Questions and answers on a minibinder for the DjlA N-terminal domain

The target is the N-terminal domain-containing protein of the co-chaperone DjlA, from Alphaproteobacteria. The binder is a 90-residue minibinder.

Target sequence: MTIQTPMTEQQVLIHLMLAMAAADEAISDAELSRVERLIDFLPVFENFPPEDLDIVTESFVELMSVEEGLDSLMTLLANTLPDELHETAYALAVEIAAADLTVTPEELHLLDMIRDFLKVDKLAAAAIERGARARFHKLPQ

Starting binder sequence: RVLRDVLAQARRAVEANDDEDAEATMRGSVFDPDTGLTATFKLVKRKSSAWLYVRVYDENGRIVKRAIVISKGPNRARLAVRRAAEVLLQ

Here is the predicted structure of the unmutated complex.
């Protein structure tokens, strides 16, 4: 095993958001811009240098280029994030999925994996999902 | 136009590195003096996957557009370039 700098909680959360965006094997500019806005806005990313996003993005694609990359990411989430951030991680994943006009089966499967690995309570997960749906509702005709 | 040119550059780089089993890192950039935009690509080919990161910078060095594509299996580098064109040129 090569010794390398351990990922921070912020970096792991960014990997998670990128994994949600890449569920169909491509991340568009719109999805990347949403990730950037969440990093700029949310307190969990306070003091994260914006210029580091490119570095973290390259780390993410290298991780996902190996055969067990997704399982490794789930393990990193579970091992790196303190319990207090597990619901935050799920909320970020839902935020990325909910921003798309259509939630794909791949995104739904990934949300299930995140919920299971981080042991997010079913009531909390449902509340997070409903809150996201409420924020992204379109105006009636 | 800068996106079309950088993707064409990526396609040519993939064609020049047509050894399916070889790992490679390929890079390129295109500058458009009319708009001040610079587009770059980085394509990394591994044994079972490839990824392509395309970025467009404005004249101040800020990223104004980008896409990431991950492809697996045979022809993964060529597929990554094709998929990036689909994502970016829509």
């Amino acid at each position: 095993m090569t010794i390398q700098t351990p990922m921070t909680e912020q970096q792991v959360l960014i990997h998670l958001m990128l994994a949600m965006a890449a569920a169909d094997e491509a991340i568009s500019d719109a999805e990347l811009s949403r990730v950037e806005r969440l990093i700029d806005f949310l307190p969990v990313f306070e003091n994260f240098p914006p210029e580091d996003l490119d570095i973290v993005t390259e780390s993410f694609v290298e991780l996902m280029s190996v055969e067990e990359g997704l399982d490794s990411l789930m393990t990193l989430l579970a091992n790196t994030l303190p319990d207090e951030l597990h619901e935050t991680a799920y909320a970020l994943a839902v935020e990325i999925a909910a921003a798309d006009l259509t939630v794909t089966p791949e995104e739904l499967h990934l949300l299930d994996m995140i919920r299971d690995f981080l042991k997010v309570d079913k009531l909390a997960a449902a509340a997070i999902e409903r809150g996201a749906r409420a924020r992204f509702h379109k105006l009636p005709q | 136009r800068v996106l079309r040119d950088v993707l064409a550059q990526a396609r040519r780089a993939v064609e020049a590195n047509d050894d399916e089993d070889a790992e490679a890192t390929m890079r390129g950039s295109v500058f458009d003096p009319d708009t001040g935009l610079t587009a770059t690509f980085k394509l990394v080919k591994r044994k079972s996957s490839a990824w392509l990161y395309v970025r467009v910078y404005d004249e101040n060095g800020r990223i104004v557009k980008r896409a990431i594509v991950i492809s697996k299996g045979p022809n993964r580098a060529r597929l990554a370039v094709r998929r990036a064109a689909e994502v970016l040129l829509q």

What does the site look like? It combines helices and loops of the target. Acidic residues are plentiful: E25, D29, E36, D54, E58 and E62. Among them lie hydrophobic residues, including A22, I27, L32, F60 and V61. The starting binder meets this surface mainly with its strands. K42, R46, R55 and R66 form salt bridges with target acids, Y53 hydrogen-bonds to D54, W51 and I68 pack on V61, and I68 also pairs backbone to backbone with I27.

How are the answers known? Every structure and every binding effect described here is computed; none has been measured. Each trial is compared with the current lead, the best design so far.

1. Do S49D, K72Q and R83L together do anything to predicted binding at all? S49 and K72 are in loops, and R83 is in helix 2.
Result: Yes, they weaken it greatly in the prediction, so the starting design remains the current lead. There, the S49 side chain hydrogen-bonds to the backbone of the target's S65, while K72 and R83 make only marginal contacts. The triple variant gives no reliable modelled arrangement, so its new contacts cannot be read. One possible reason is that D49 and the loss of two positive charges suit an acidic surface poorly, but the trial does not separate the three substitutions.

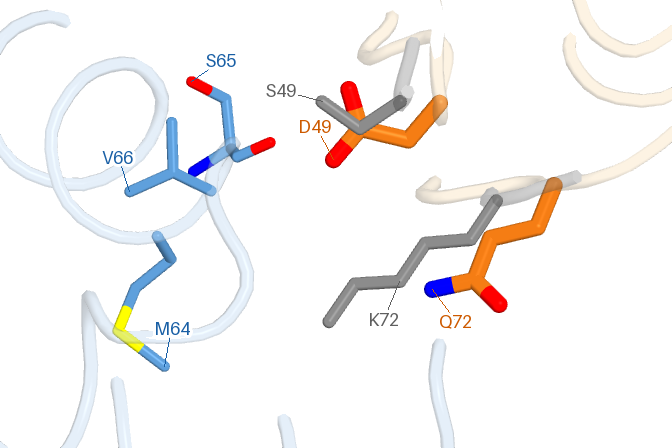
Close-up of S49D and K72Q, with the old side chains in gray, the new ones in orange and target residues M64, S65 and V66 in blue. The close-ups each come from a single predicted structure, whose polar contacts are dashed; the text goes by what most predictions agree on, which may be fewer bonds.

2. Does the K42F variant retain, exceed or fall short of the current lead's predicted binding? Position 42 is on strand 2.
Result: It is predicted to exceed it, and K42F is carried forward in the new lead. K42 makes a salt bridge with the target's E58. F42 gives that up and packs on E58, V61 and E62 instead. Nearby, the binder's R27 picks up a salt bridge with E58 and V44 packs on V61, while R46 loses its salt bridge with E62. A likely reason is that an aromatic ring uses the hydrophobic V61 better than lysine does, while R27 still answers the charge of E58.

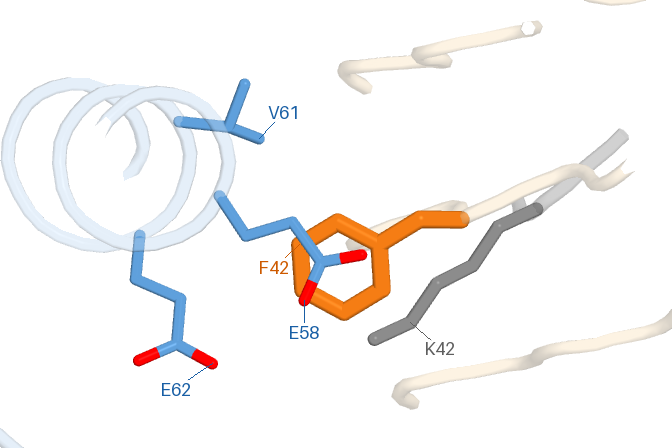
Close-up of K42F with target residues E58, V61 and E62.

3. What is the impact of R46Q, R55E and I70E on the predicted binding strength of this binder? R46 is in a loop, R55 on strand 3 and I70 on strand 4.
Result: Predicted binding strength decreases greatly, and the current lead stays. In that lead, R46 hydrogen-bonds to and packs on S65, R55 forms salt bridges with D54 and E58, and I70 packs on E25 while pairing with its backbone. No dependable arrangement is modelled for the variant. Two new glutamates facing target acids would be expected to repel them, though the share of each substitution is unknown.

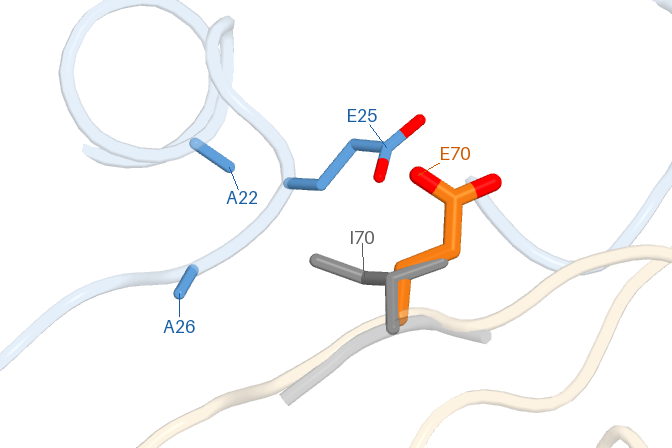
Close-up of I70E with target residues A22, E25 and A26.

4. Would ordering R27K plus R55E give a better binder than the current lead, as far as prediction can tell? R27 is on strand 1 and R55 on strand 3.
Result: No, a much worse binder is predicted, and the lead is unchanged. K27 keeps the salt bridge with E58 that R27 makes. At position 55, however, salt bridges with D54 and E58 give way to a glutamate close to D54, and Y53 no longer packs on E58. The contacts therefore point to like-charge repulsion at E55 as the more probable problem, although the pair was not split.

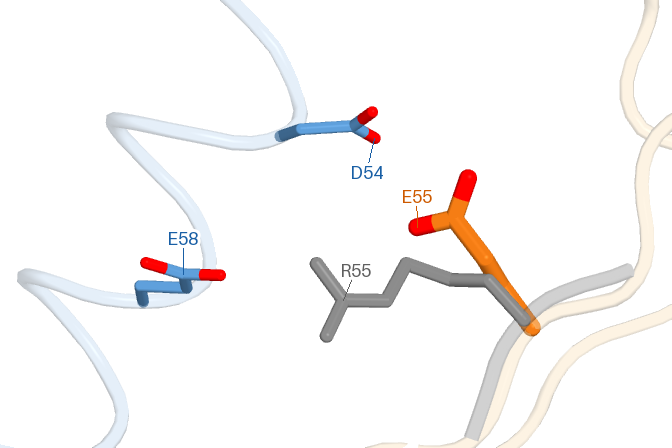
Close-up of R55E with target residues D54 and E58.

5. Which direction does predicted binding move with R4E and R83K? R4 is in helix 1 and R83 in helix 2.
Result: Upward, by prediction, and both substitutions join the current lead. Neither arginine has a steady contact with the target beforehand. Afterwards E4 still has none, while the K83 side chain hydrogen-bonds to the backbone of E25. That new bond may help, but the two changes came together, so neither can be given the credit.

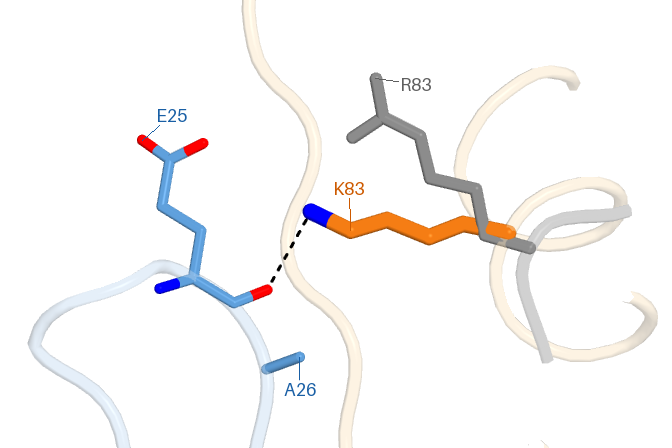
Close-up of R83K with target residues E25 and A26.

6. Does A39G do anything to predicted binding at all? Position 39 is on strand 2.
Result: Not really; it is predicted to be neutral, and the lead keeps A39. Neither alanine nor glycine touches the target steadily here, which fits the lack of effect.

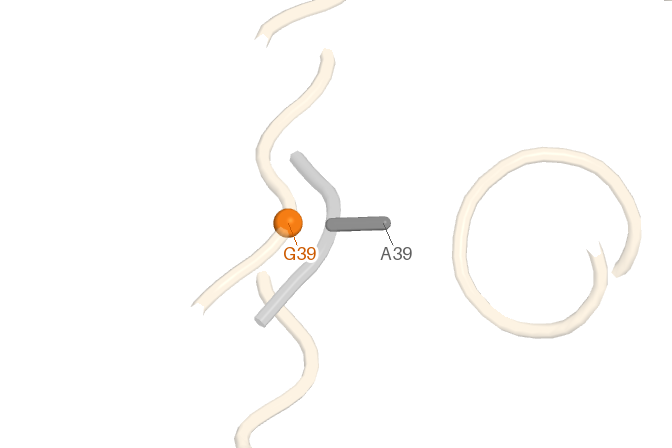
Close-up of A39G, where no target residue is close enough to be drawn.

7. Does the F42N variant retain, exceed or fall short of the current lead's predicted binding? This revisits position 42 on strand 2.
Result: It is predicted to fall far short, so F42 stays. The phenylalanine packs on E58, V61 and E62; asparagine keeps only a slight contact with E58. The probable reason is that a small polar side chain cannot replace the ring's hydrophobic contact.

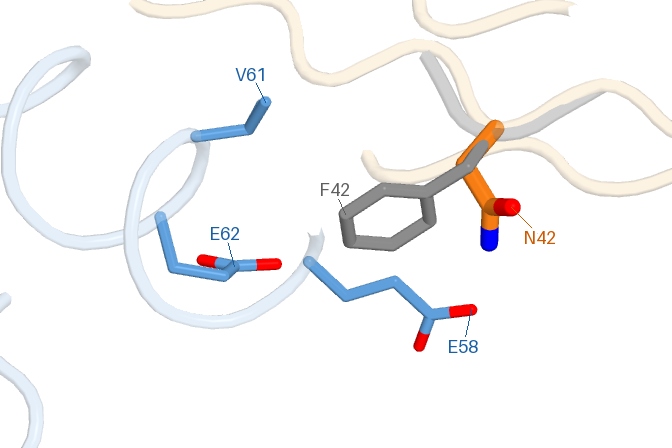
Close-up of F42N with target residues E58, V61 and E62.

8. What is the impact of D18P on the predicted binding strength of this binder? D18 is in a loop.
Result: Predicted binding strength is essentially unaffected, and the lead is left as it was. Neither aspartate nor proline makes a steady contact with the target, so a flat result is unsurprising.

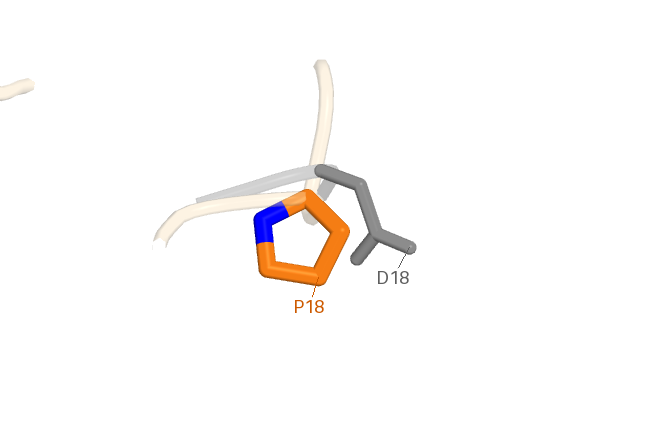
Close-up of D18P, where no target residue is close enough to be drawn.

9. Would ordering S49D alone give a better binder than the current lead, judging by prediction? Position 49 is in a loop.
Result: No, a worse binder is predicted, and S49 is retained. The serine side chain hydrogen-bonds to the backbone of S65. Aspartate loses that bond and only grazes M64. Its negative charge probably fits poorly beside this acidic surface.

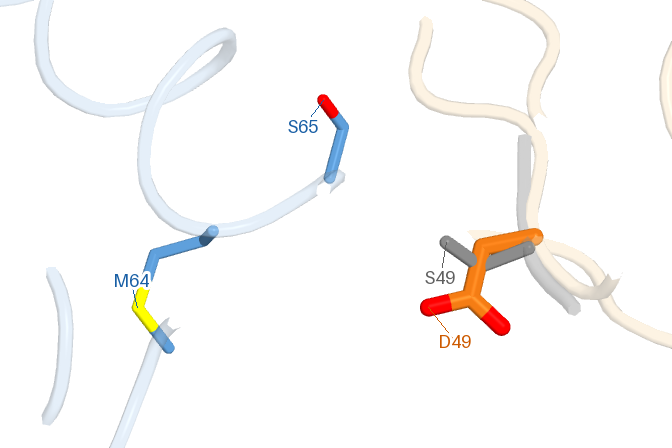
Close-up of S49D with target residues M64 and S65.

10. Which direction does predicted binding move with Y53V? Y53 is on strand 3.
Result: Sharply downward in the prediction, so the lead keeps Y53. The tyrosine hydrogen-bonds to D54 and packs on T57 and E58, whereas valine has only a faint contact with V61. R55 gains a hydrogen bond to the backbone of D54, but R66 loses its backbone pairing with D29 and I68 its packing on V61. Valine is smaller and has no hydroxyl, which plausibly explains the direct losses.

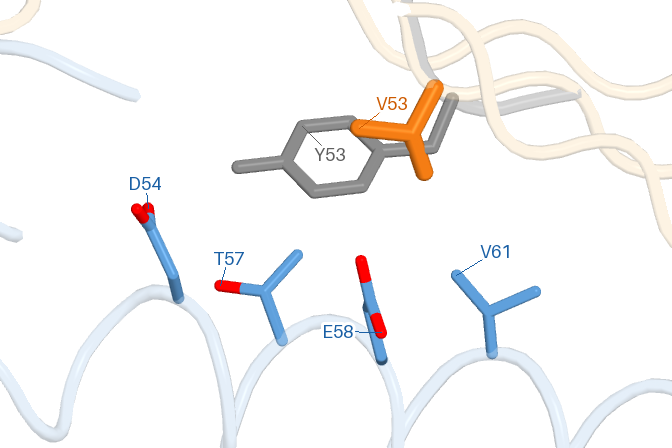
Close-up of Y53V with target residues D54, T57, E58 and V61.

11. Do V44Y, Y53E and R66M together do anything to predicted binding at all? They lie on strands 2, 3 and 4 respectively.
Result: Yes, they weaken it greatly in the prediction, and none is adopted. In the lead, V44 packs on V61 and S65, Y53 contacts D54, T57 and E58, and R66 forms a salt bridge with E36, packs on L32 and pairs with the backbone of D29. The variant has no trustworthy modelled arrangement. Putting a negative charge at 53 and removing a positive one at 66 both look unfavorable beside target acids, but the individual effects remain unresolved.

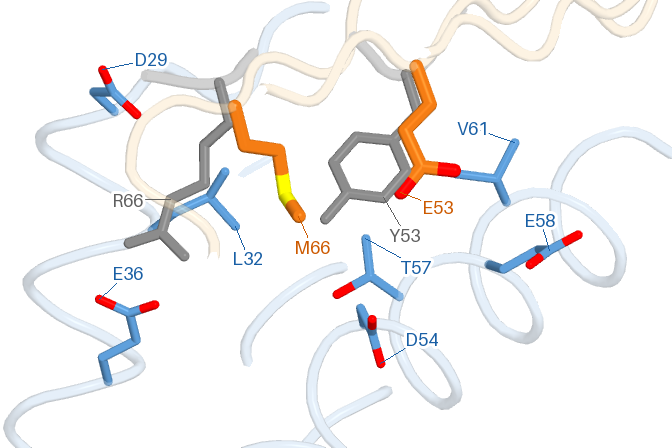
Close-up of R66M and Y53E with target residues D29, L32, E36, D54, T57, E58 and V61.

12. Does the Y53Q variant retain, exceed or fall short of the current lead's predicted binding? This is the strand 3 position again.
Result: It is predicted to fall far short, and Y53 remains. Glutamine is polar, yet the hydrogen bond to D54 disappears and only weak contacts with T57 and E58 are left. K83 also loses its bond to the backbone of E25. Polarity alone apparently does not replace the aromatic ring with its hydroxyl.

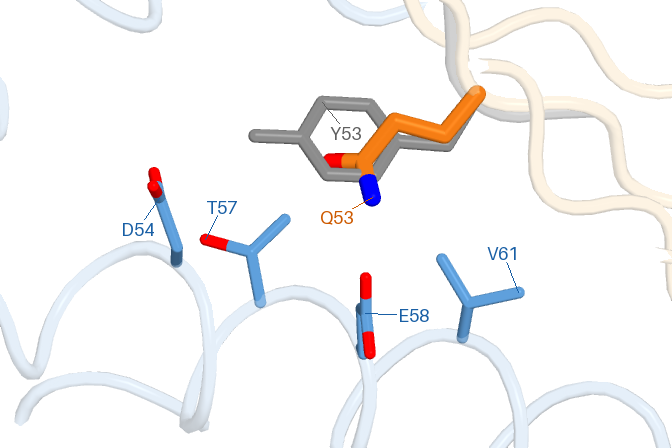
Close-up of Y53Q with target residues D54, T57, E58 and V61.

13. What is the impact of F42Y on the predicted binding strength of this binder? Position 42 is on strand 2.
Result: Predicted binding strength decreases, and F42 is kept. Tyrosine preserves the packing on E58, V61 and E62 and even adds a hydrogen bond to E62, so the contact list does not explain the loss. One possibility is that the added polar hydroxyl costs more to bury than its new bond returns.

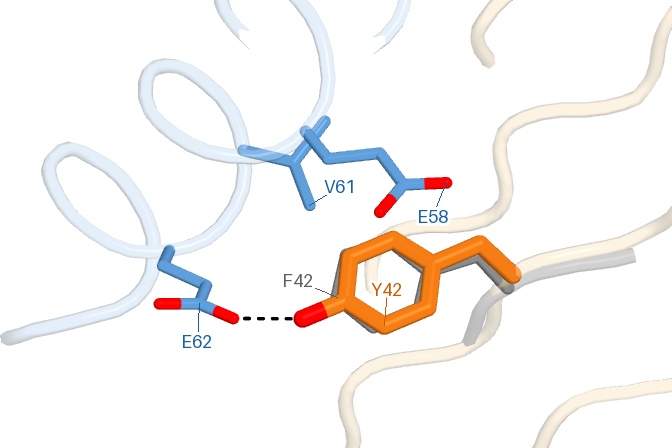
Close-up of F42Y with target residues E58, V61 and E62.

14. Would ordering Y53N, R55Y and I68L give a better binder than the current lead, according to prediction? The first two are on strand 3 and the third on strand 4.
Result: No, a much worse binder is predicted, so the lead stands. N53 loses the hydrogen bond to D54 and most contact with T57 and E58. Y55 still packs on D54 but gives up the salt bridges with D54 and E58. L68 keeps its pairing with I27 and its packing on I27 and V61, and adds F60. The losses at 53 and 55 are the likelier cause, though they cannot be told apart.

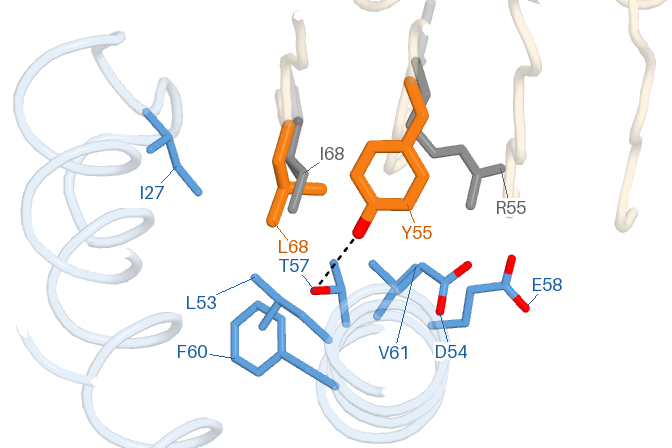
Close-up of I68L and R55Y with target residues I27, L53, D54, T57, E58, F60 and V61.

15. Which direction does predicted binding move with D18P, I63N and S71G? D18 and I63 are in loops, and S71 is on strand 4.
Result: Upward, by prediction, and all three enter the new current lead. P18 and G71 have no steady target contact, and position 63 merely shifts from a slight touch on D54 to one on E36. Elsewhere, W51 now packs on A22 and K72 on E25, but R55 loses its salt bridge with E58, Y57 a hydrogen bond to D54, and K83 its bond to the backbone of E25. These mixed changes do not clearly explain the gain. D18P was neutral alone, and the other two were not separated.

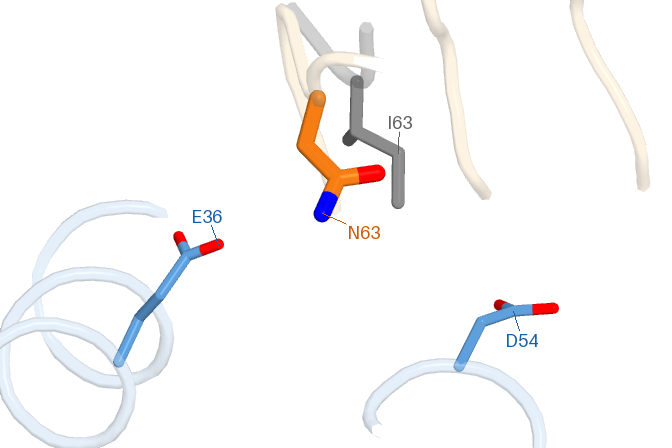
Close-up of I63N with target residues E36 and D54.

16. Do R46Q, R66F and I68V together do anything to predicted binding at all? R46 is in a loop, while R66 and I68 are on strand 4.
Result: Yes, they weaken it in the prediction, and the lead is unchanged. Q46 still packs on S65. F66 keeps packing on L32 and a backbone hydrogen bond to D29, but loses the salt bridges with D29 and E36 and the hydrogen bond to S33. V68 keeps its pairing with I27 but no longer packs on F60. The missing positive charge at 66 is a plausible main cause, not an isolated one.

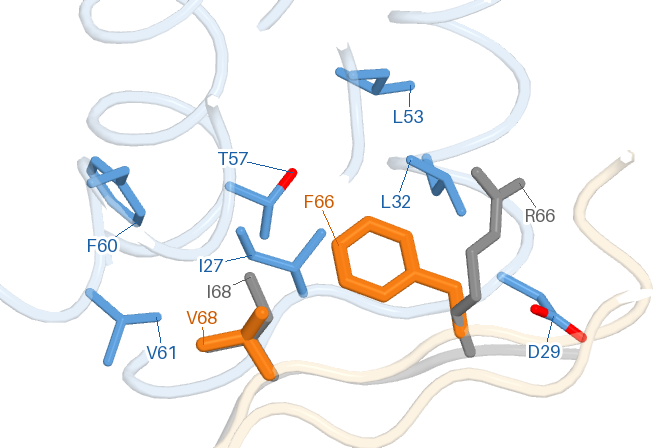
Close-up of R66F and I68V with target residues I27, D29, L32, L53, T57, F60 and V61.

17. Does the variant with F42I and I70L retain, exceed or fall short of the current lead's predicted binding? These positions are on strands 2 and 4.
Result: It is predicted to fall far short, and neither substitution is kept. I42 packs only on E58, losing V61 and E62, while L70 preserves both the pairing with and the packing on E25. W51 also loses F60, and I68 exchanges V61 for L32. The loss of the aromatic ring at 42 is therefore the likelier cause, though the two were tried together.

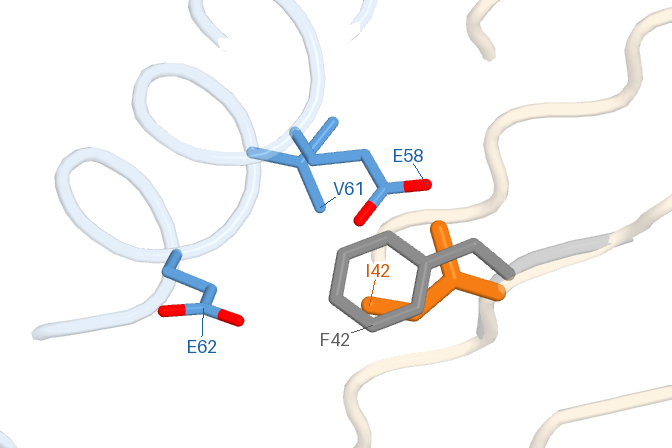
Close-up of F42I with target residues E58, V61 and E62.

Which design leads overall? It is the one from trial 15, carrying K42F, R4E, R83K, D18P, I63N and S71G, and its predicted binding is far better than the starting design's.

Best binder sequence: RVLEDVLAQARRAVEANPDEDAEATMRGSVFDPDTGLTATFFLVKRKSSAWLYVRVYDENGRNVKRAIVIGKGPNRARLAVRKAAEVLLQ

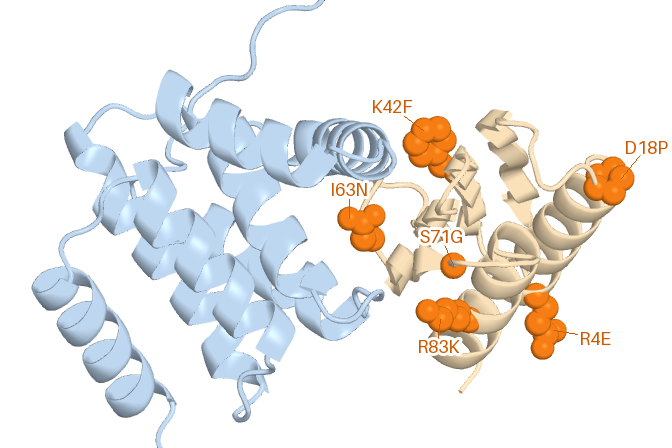
The whole final complex, with the target in pale blue, the binder in pale orange and the side chains that differ from the start shown as orange spheres.

What does this target want from a binder? The predictions favor an aromatic, fully hydrophobic side chain at 42, against V61 and its acidic neighbors E58 and E62: phenylalanine outranks lysine, tyrosine and asparagine, and isoleucine did badly in a pair. They favor tyrosine at 53, where it bonds to D54 and packs on T57 and E58; valine and glutamine each failed alone, and asparagine and glutamate failed in company.

Positive charge suits the acidic rim. R27 pairs with E58, R55 with D54, and R66 with D29 and E36; lysine at 27 kept its salt bridge. Replacements at 55 and 66 appeared only in losing combinations, so their separate costs are uncertain. In the best design K72 and K83 both pair with E25, but their individual value is also unproven.

On strand 4, I68 and I70 combine backbone pairing with hydrophobic packing. Leucine preserved the contacts at both positions, while valine at 68 lost F60, yet none of these was tested alone. W51, packed on A22, F60, V61, M64 and S65, was never varied. At 49, a small neutral serine is favored over aspartate.

What should be avoided? Chiefly, new negative charge facing the target's acids, and small or polar replacements at 42 and 53. Positions without steady contact, such as 18 and 39, tolerated single changes with little predicted effect.